# Fitting a nanobody to an I42 family protease inhibitor

A tryptophan sits in a loop of our target, a protease inhibitor I42 family protein, offering a broad ring to pack against and an NH that can donate a hydrogen bond. A second loop carries another tryptophan, and leucine, phenylalanine and proline side chains fill out a largely nonpolar site.

Target sequence: MRRFLCCCIAAFGLSPNCWADKVLTQLEHQKTVVLKPKESLTVKLPTNPSTGYLWFLESSDTQADTLQLTQDWKFIPRDKNQRQPIGDTTWRFTAKQAGEVTLRFIYRKPWQGPEIEPLDIREYRLVVSEQG

Starting nanobody: EVQLVESGGGLVQPGGSLRLSCAASGFFDDAYIIGWFRQAPGQEREFVALIMWIFGLRDYSDSAKGRFTISRDNAKNTVYLQMNSLKPEDTGVYFCAANSITRIGRKPEAYAYWGQGTQVTVSS

Structure prediction before any mutation:
């Protein structure tokens, strides 16, 4: 079963088309995104860690039967040669059963408590459907 | 498996300095946080400092600010707590703790992995 990765990995060679990841950025805030079962989704949010602010996924319902988190928080620098790199914080998900999930990401200083409003928020409504 | 081993505790006079080490192993990602906590007899574990491994971002308790410095050595996979101007109220068992960056906090419940602790005693 794990031989069906949604990436163009030649070693698995079982799909005539690599399932292209849908990529959500800050531009897709509050939009609805439709996925088919087994499709992968990447959320990619610009991050400057030197500001002390980072993106975090709120933990509500993101692990439901509809959408599986397959890669948690990962920072990818845009320029590996910079000492304090600017880059993107990424998450990856795989669609499972039909349904709807809202993903909510918050931008805040990591050690601030919940009483402090986040500096920014990104929300995405995901619909998993056979009609994709 | 994540493992944390503290060292560097001991007996020191007030106003003295001590450097604690936390040797970390078993991480398969660099997206983790290491923190220091301390516990005096009969008290709950108290937050001292934390560092986010990937970015070197740091946070300190009010009692630690200005006296303690947390740092890291990537080559040795070790986090240090440099403690200066020590006071008797700094006495306690110091614990190193770790968790993934997705669960950051100053409370012990935010940390999944713990060392066994190292004793620090500040007395005349």
């Amino acid at each position: 079963m794990r031989r069906f990765l949604c990436c163009c990995i030649a070693a698995f060679g079982l799909s005539p088309n690599c399932w292209a990841d849908k990529v959500l950025t800050q531009l897709e805030h509050q939009k609805t995104v439709v996925l088919k079962p087994k499709e992968s989704l990447t959320v990619k949010l610009p991050t400057n860690p030197s500001t002390g602010y980072l993106w975090f996924l709120e933990s509500s319902d993101t692990q439901a039967d509809t959408l599986q988190l397959t890669q948690d928080w990962k920072f990818i620098p845009r320029d590996k040669n910079q000492r304090q790199p600017i880059g993107d914080t990424t998450w990856r998900f795989t669609a499972k059963q039909a349904g709807e999930v809202t993903l909510r990401f918050i931008y805040r200083k990591p050690w601030q408590g919940p009483e402090i409003e986040p500096l920014d928020i990104r929300e995405y409504r995901l619909v998993v459907s056979e009609q994709g | 498996e994540v493992q944390l081993v503290e060292s560097g505790g001991g007996l020191v006079q007030p106003g003295g300095s001590l450097r604690l080490s936390c040797a970390a192993s078993g991480f398969f990602d660099d997206a983790y946080i290491i923190g220091w906590f301390r516990q005096a007899p009969g008290q709950e574990r108290e937050f001292v400092a934390l560092i986010m491994w990937i970015f070197g971002l740091r946070d300190y308790s009010d009692s630690a600010k200005g006296r303690f410095t947390i740092s890291r050595d990537n080559a040795k996979n070790t986090v240090y707590l440099q403690m200066n101007s020590l006071k008797p109220e700094d006495t306690g068992v110091y614990f190193c703790a770790a968790n993934s960056i997705t669960r950051i906090g100053r409370k012990p419940e935010a940390y999944a992995y713990w060392g066994q602790g190292t004793q620090v005693t500040v007395s005349s």

Residues are numbered sequentially along each chain, not by an antibody scheme. At the start, the first tryptophan, the target's Trp73, meets the binder's Ala31 in CDR1, Ile54 and Phe55 in CDR2, and Ile101 and Thr102 in CDR3. The other, Trp111, lies against the binder's Leu50 and Asp59 in CDR2.

Each design mutates the running best and is compared with it. However reasonable they look, all structures and outcomes here are computed, not measured.

## 1. Leu57→Ile + Ile104→Gly

Leu57→Ile + Ile104→Gly scores about level with the start, which remains the running best. In CDR2, Leu57 only grazes the target's Pro49, Gly52 and Trp111, whereas isoleucine settles against Pro49 and Trp111. In CDR3, glycine gives up Ile104's packing against the target's Phe56 and Pro110. A gain may offset a loss, or neither may matter much.

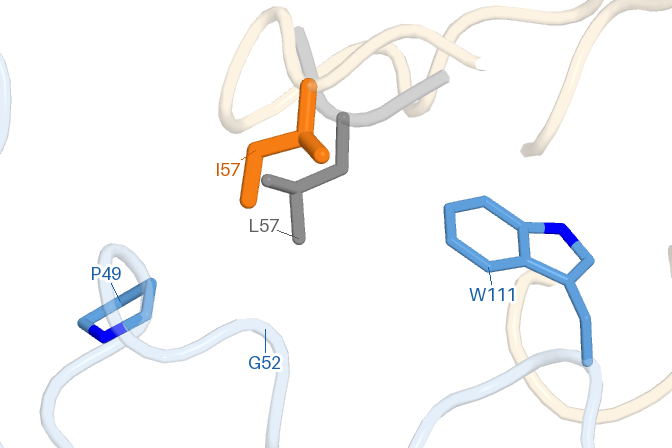
Leu57→Ile, with the old side chain gray, the new one orange, and the target's Pro49, Gly52 and Trp111 blue. Only one of the repeated predictions is pictured each time, with dashes for its possible hydrogen bonds; the discussion ignores those that don't recur across predictions.

## 2. Ala31→Tyr + Phe55→Lys

With Ala31→Tyr + Phe55→Lys, predicted binding is far weaker. Beforehand, Ala31 touches the target's Trp73, and Phe55 nestles among its Pro49, Leu54, Trp73 and Phe75. The variant cannot be placed reliably. Burying a charge in that greasy patch is probably costly, though the bulky tyrosine could contribute.

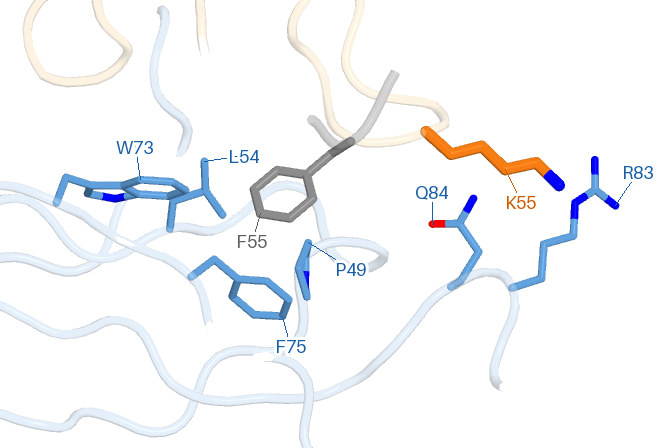
Phe55→Lys laid onto the earlier pose, near the target's Pro49, Leu54, Trp73 and Phe75.

## 3. Ala31→Lys + Thr102→Glu

Ala31→Lys + Thr102→Glu is more likely to bind, by the model, and becomes the running best. Lys31 keeps alanine's contact with the target's Trp73 and adds a hydrogen bond to its backbone. Where Thr102 rested against the target's Asp72 and Trp73, Glu102 hydrogen-bonds to Trp73 and lies against Phe56. The binder's Ile104 meanwhile trades Phe56 for Trp111.

Both new side chains are long, with polar tips. Their bonds plausibly outweigh the repulsion between Glu102 and the target's nearby Asp72, but neither mutation is tested alone.

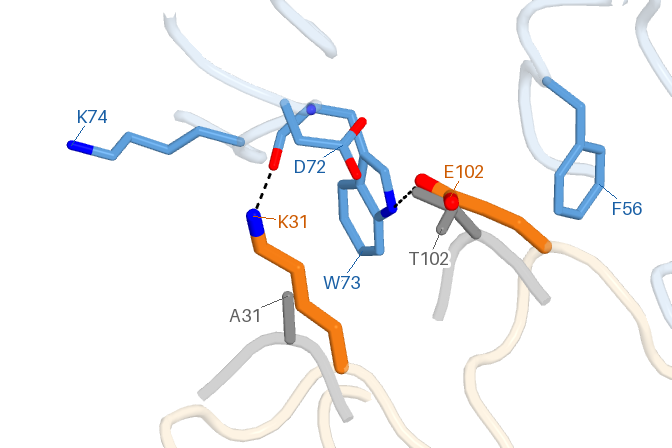
Thr102→Glu and Ala31→Lys beside the target's Phe56, Asp72, Trp73 and Lys74.

## 4. Lys31→Arg + Phe55→Leu

Lys31→Arg + Phe55→Leu scores far below the running best, design 3. No trustworthy pose emerges, although both swaps look conservative. Arginine keeps the charge but may not reproduce lysine's bond to the target's Trp73 backbone, and leucine stays nonpolar but lacks the ring that meets Trp73 and Phe75.

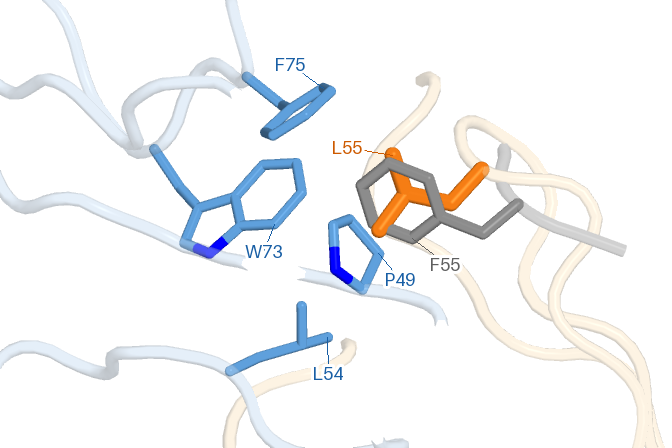
Phe55→Leu among the target's Pro49, Leu54, Trp73 and Phe75.

## 5. Phe55→Tyr + Ile104→Trp

Phe55→Tyr + Ile104→Trp weakens predicted binding. Tyr55 keeps phenylalanine's neighbors, while Trp104 leaves the target's Pro110 and spreads across Trp111, Gln112, Gly113 and Pro114. Touching more surface is evidently not enough. The tyrosine hydroxyl may be awkward in a nonpolar patch, or tryptophan may be too bulky for this part of CDR3.

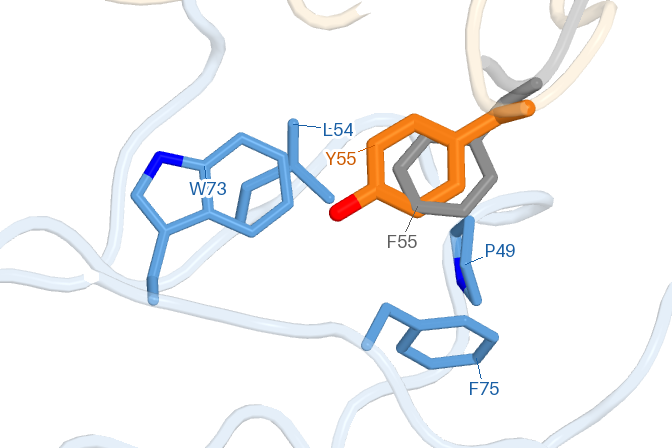
Phe55→Tyr with the target's Pro49, Leu54, Trp73 and Phe75.

## 6. Phe55→Leu + Asp59→Glu

Pairing Phe55→Leu + Asp59→Glu makes the nanobody less likely to bind, by the model. The ring at 55 is removed, and the acid that lay against the target's Trp111 grows by one carbon. The resulting pose is too uncertain to show which contacts survive.

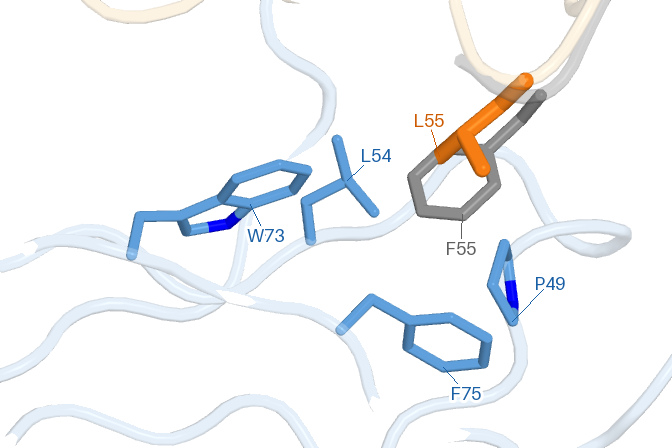
The target's Pro49, Leu54, Trp73 and Phe75 around Phe55→Leu.

## 7. Phe55→Leu

On its own, Phe55→Leu scores far below the running best, again without a dependable pose. This isolates position 55, where being hydrophobic does not suffice. A flat ring probably fills the space among the target's Pro49, Leu54, Trp73 and Phe75 in a way that a smaller, branched chain cannot. The contacts do not explain why design 6 suffers less.

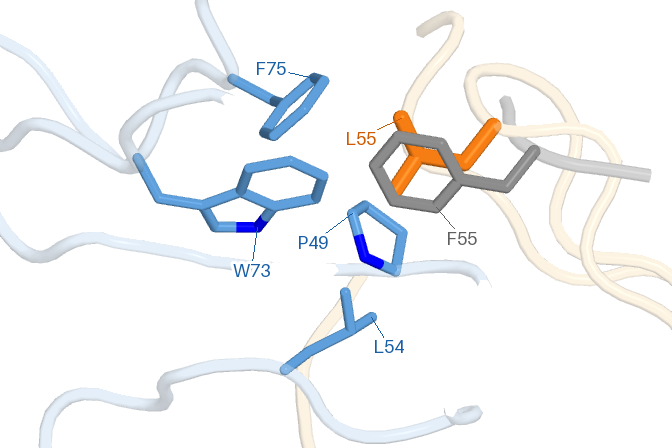
Phe55→Leu next to the target's Pro49, Leu54, Trp73 and Phe75.

## 8. Arg58→Ala + Ile104→Gly

With Arg58→Ala + Ile104→Gly, predicted binding is stronger, and both mutations are carried forward. Arg58, in CDR2, had no stable partner, and alanine just brushes the target's Trp111. Gly104 only skims Pro110 and Trp111, where isoleucine packed, and the binder's Met52 loses the target's Leu54.

These contacts do not account for the gain. Glycine may let CDR3 relax, or removing arginine may help. Since the same glycine was part of the neutral design 1, it cannot take sole credit.

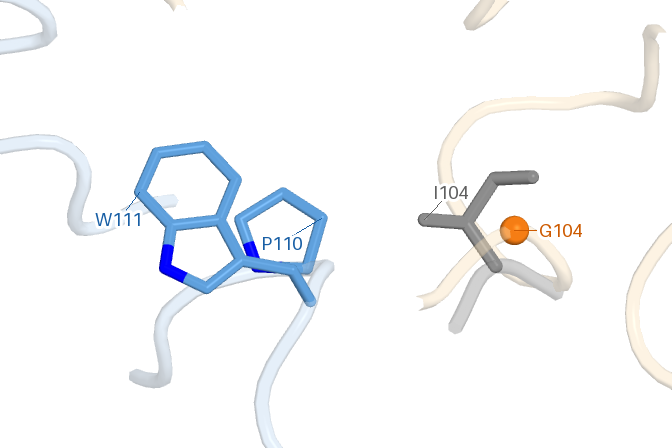
Ile104→Gly beside the target's Pro110 and Trp111.

## 9. Lys31→Asn

Lys31→Asn scores below the running best, now design 8. Asparagine still touches the target's Trp73 but makes no bond to its backbone, presumably for lack of reach. Other binder residues slip too: Ile54 loses its packing against Trp73, Glu102 its hydrogen bond there, and Leu57 its contact with the target's Ser50. Lysine seems to steady the whole neighborhood.

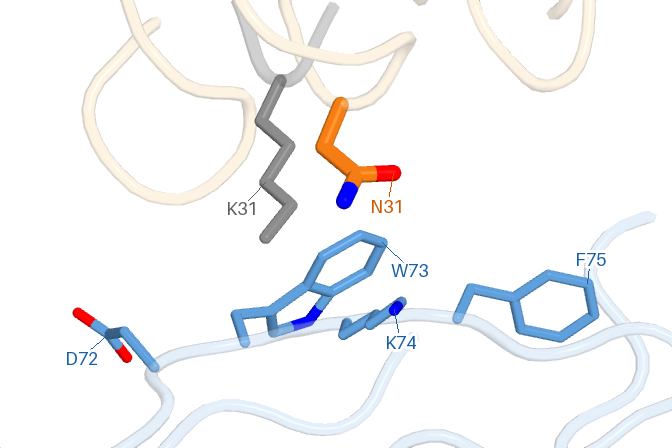
Lys31→Asn with the target's Asp72, Trp73, Lys74 and Phe75.

## 10. Phe55→Pro

Phe55→Pro is far less likely to bind, by the model, and finds no convincing position on the target. Proline removes the aromatic ring from the nonpolar patch and restricts the CDR2 backbone. Given the leucine result, losing the ring may be explanation enough.

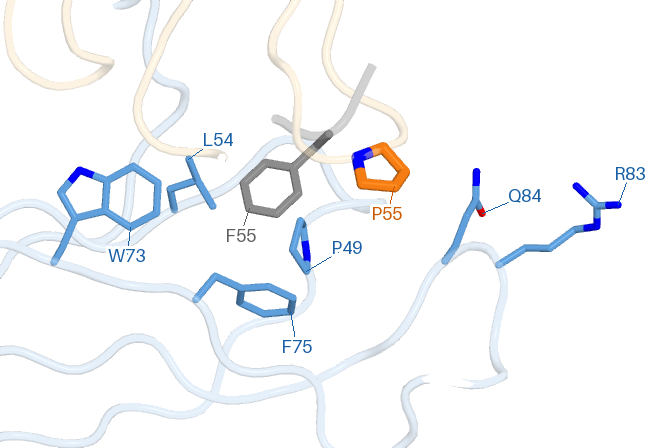
Phe55→Pro near the target's Pro49, Leu54, Trp73 and Phe75.

## 11. Ile54→Trp + Gly104→Leu

Ile54→Trp + Gly104→Leu leaves predicted binding far weaker. In the running best, Ile54 leans on the target's Trp73, and Gly104 lies lightly by Pro110 and Trp111. Both mutations add bulk, so crowding is plausible, but there is no reliable structure to check.

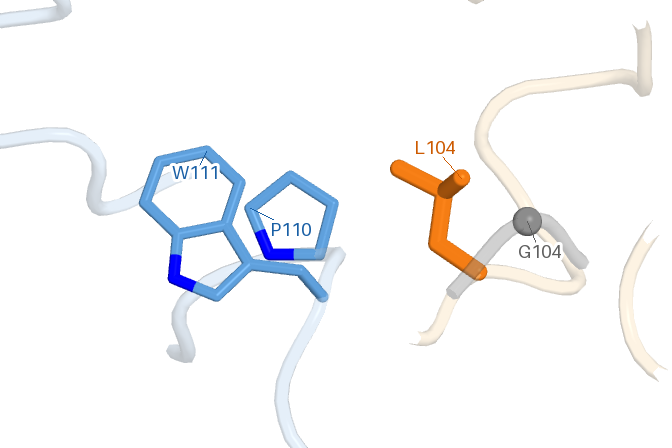
Gly104→Leu alongside the target's Pro110 and Trp111.

## 12. Gly104→Pro + Arg106→Glu

The CDR3 pair Gly104→Pro + Arg106→Glu scores below the running best. Proline gains packing against the target's Arg108 and Pro110, while Glu106 loses arginine's faint touch on Trp111. Nearby, the binder's Ile101 comes off Pro110, and Glu102 loses its hydrogen bond to Trp73. A stiffer loop may displace these neighbors, though the charge reversal could also matter.

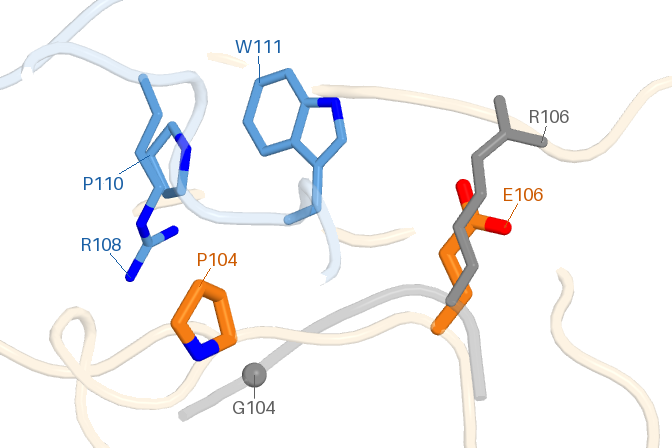
Gly104→Pro and Arg106→Glu with the target's Arg108, Pro110 and Trp111.

## 13. Lys31→Val + Asp59→Leu

After Lys31→Val + Asp59→Leu, the nanobody is far less likely to bind, by the model. In the running best, Lys31 hydrogen-bonds to the target's Trp73 backbone and Asp59 to its Trp111. The new pose is uncertain, but neither nonpolar side chain can form such a bond, so the grip on both loops probably suffers.

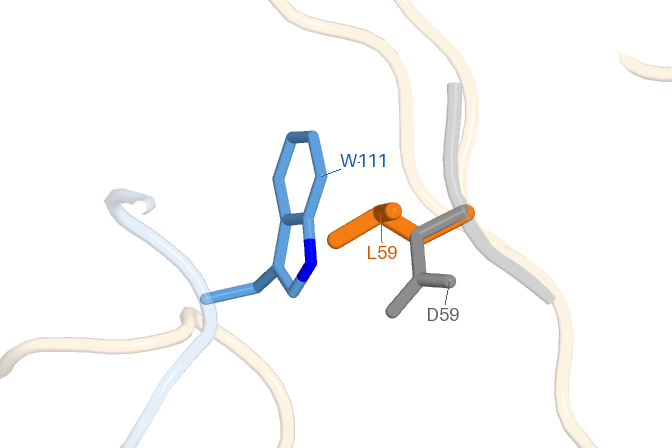
Asp59→Leu laid onto the earlier pose, beside the target's Trp111.

## 14. Ile101→Thr + Gly105→Val

For Ile101→Thr + Gly105→Val, predicted binding is weaker. Ile101 spanned the target's Leu54, Trp73 and Pro110, whereas the smaller, polar threonine holds no lasting contact. Val105 presses on Trp111, which glycine only grazed.

The pose shifts. The binder's Met52 moves from Trp111 to the target's Leu54 and Trp73, and Lys31 exchanges its backbone bond for a salt bridge with the target's Asp72. Losing the nonpolar link between the loops is a likely cost, although either mutation could drive the shift.

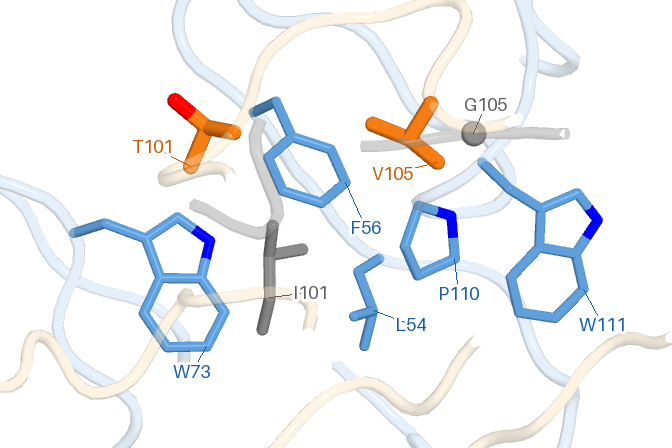
Ile101→Thr and Gly105→Val with the target's Leu54, Phe56, Trp73, Pro110 and Trp111.

## 15. Met52→Thr

Met52→Thr scores above design 8 and takes over as the running best. Methionine, in CDR2, reached the target's Pro110 and Trp111, and threonine keeps only Pro110. The binder's Leu57, however, leaves the target's Ser50 and settles against its Gly52, Leu54 and Trp111. The shorter side chain appears to make room for a neighbor to fit better.

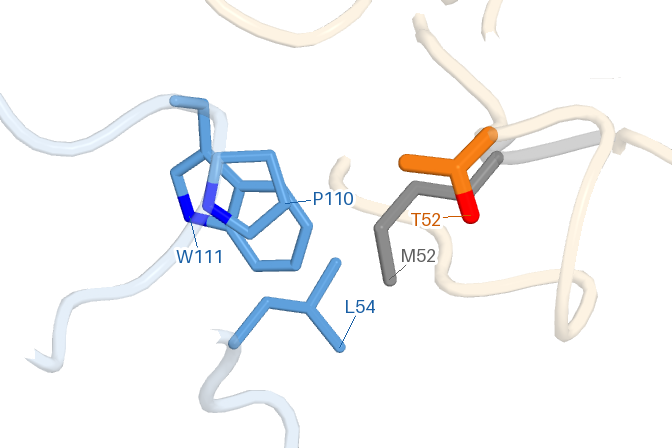
Met52→Thr among the target's Leu54, Pro110 and Trp111.

## 16. Ile101→Met

Ile101→Met is less likely to bind than design 15, by the model. Methionine keeps isoleucine's contacts with the target's Phe56, Trp73 and Pro110 and adds Leu54. But the binder's Lys31 and Glu102 both lose their hydrogen bonds to Trp73, with Lys31 pairing with the target's Asp72 instead. As in design 14, that salt bridge does not seem to repay what is lost.

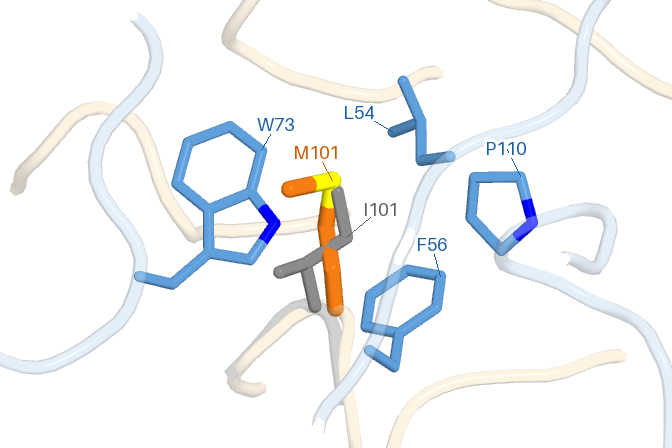
Ile101→Met with the target's Leu54, Phe56, Trp73 and Pro110.

## 17. Ile54→Leu + Ala58→Gly

Ile54→Leu + Ala58→Gly gives weaker predicted binding. Binder position 54 still rests on the target's Trp73, position 58 still brushes Trp111, and Leu57 even gains the target's Pro49. The contacts offer no explanation, though altered branching or a floppier CDR2 might.

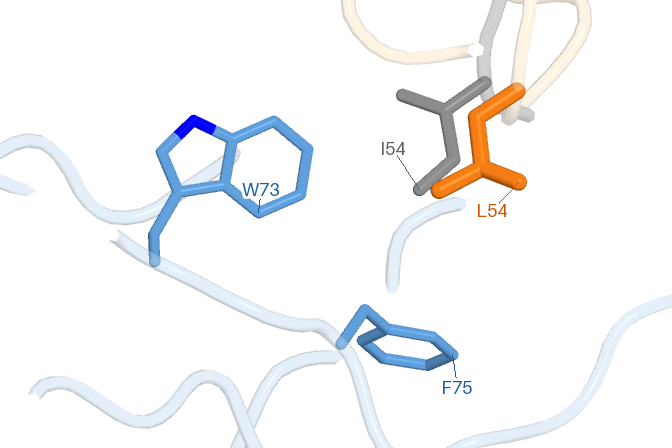
Ile54→Leu beside the target's Trp73 and Phe75.

## 18. Arg103→Asn + Gly104→Tyr

Arg103→Asn + Gly104→Tyr scores below the running best. Arg103 had no consistent contact, and asparagine just reaches the target's Pro110. Tyrosine replaces glycine's light touch with packing along the target's Trp111, Gln112 and Gly113. This echoes the tryptophan of design 5 and suggests that a large ring here is unrewarding, though each comes with a second mutation.

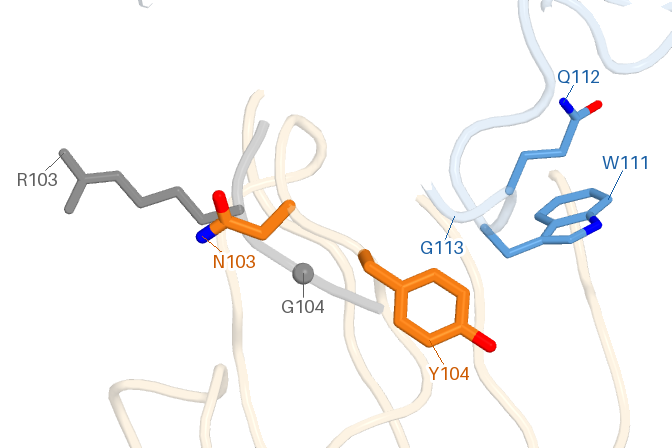
Gly104→Tyr and Arg103→Asn, with the old binder laid onto the new pose, near the target's Trp111, Gln112 and Gly113.

## What this target wants from a binder

The overall best is design 15, which carries Ala31→Lys + Met52→Thr + Arg58→Ala + Thr102→Glu + Ile104→Gly. Its predicted binding is far stronger than the start's, and its interface is modelled with confidence.

Final sequence: EVQLVESGGGLVQPGGSLRLSCAASGFFDDKYIIGWFRQAPGQEREFVALITWIFGLADYSDSAKGRFTISRDNAKNTVYLQMNSLKPEDTGVYFCAANSIERGGRKPEAYAYWGQGTQVTVSS

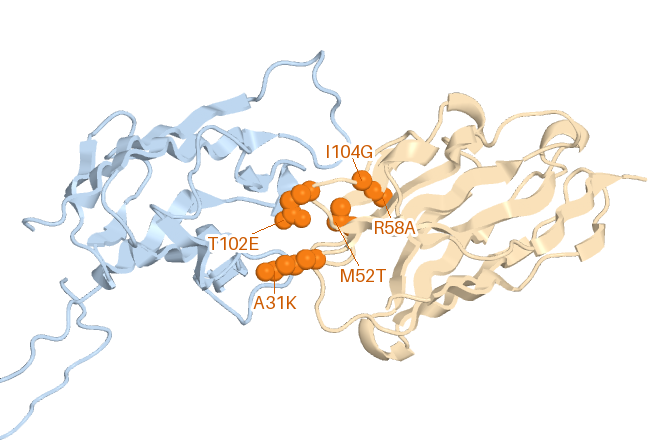
The whole final complex, with the target pale blue, the binder pale orange and side chains that differ from the start as orange spheres.

The predictions favor a closely fitted nonpolar core. Its clearest requirement is phenylalanine at binder position 55, set against the target's Pro49, Leu54 and Phe75. The binder's Ile54 rests on Trp73, and Ile101, preferred over methionine, spans the target's Phe56, Trp73 and Pro110. A compact threonine at 52 apparently lets Leu57 join in.

Around that core, they favor polar side chains that reach the target's tryptophans. The binder's Lys31 bonds to the Trp73 backbone, and Glu102 bonds to Trp73 while also making a backbone hydrogen bond with the target's Arg108. Asp59 bonds to Trp111, with Leu50 packed alongside. Small residues suit binder positions 58 and 104, though that evidence comes only from paired mutations.

The predictions argue against replacing Phe55, shortening Lys31 and, less certainly, removing Asp59 or adding bulk at 54 or 104. Extra packing looks like a poor trade when it costs the hydrogen bonds to the target's Trp73.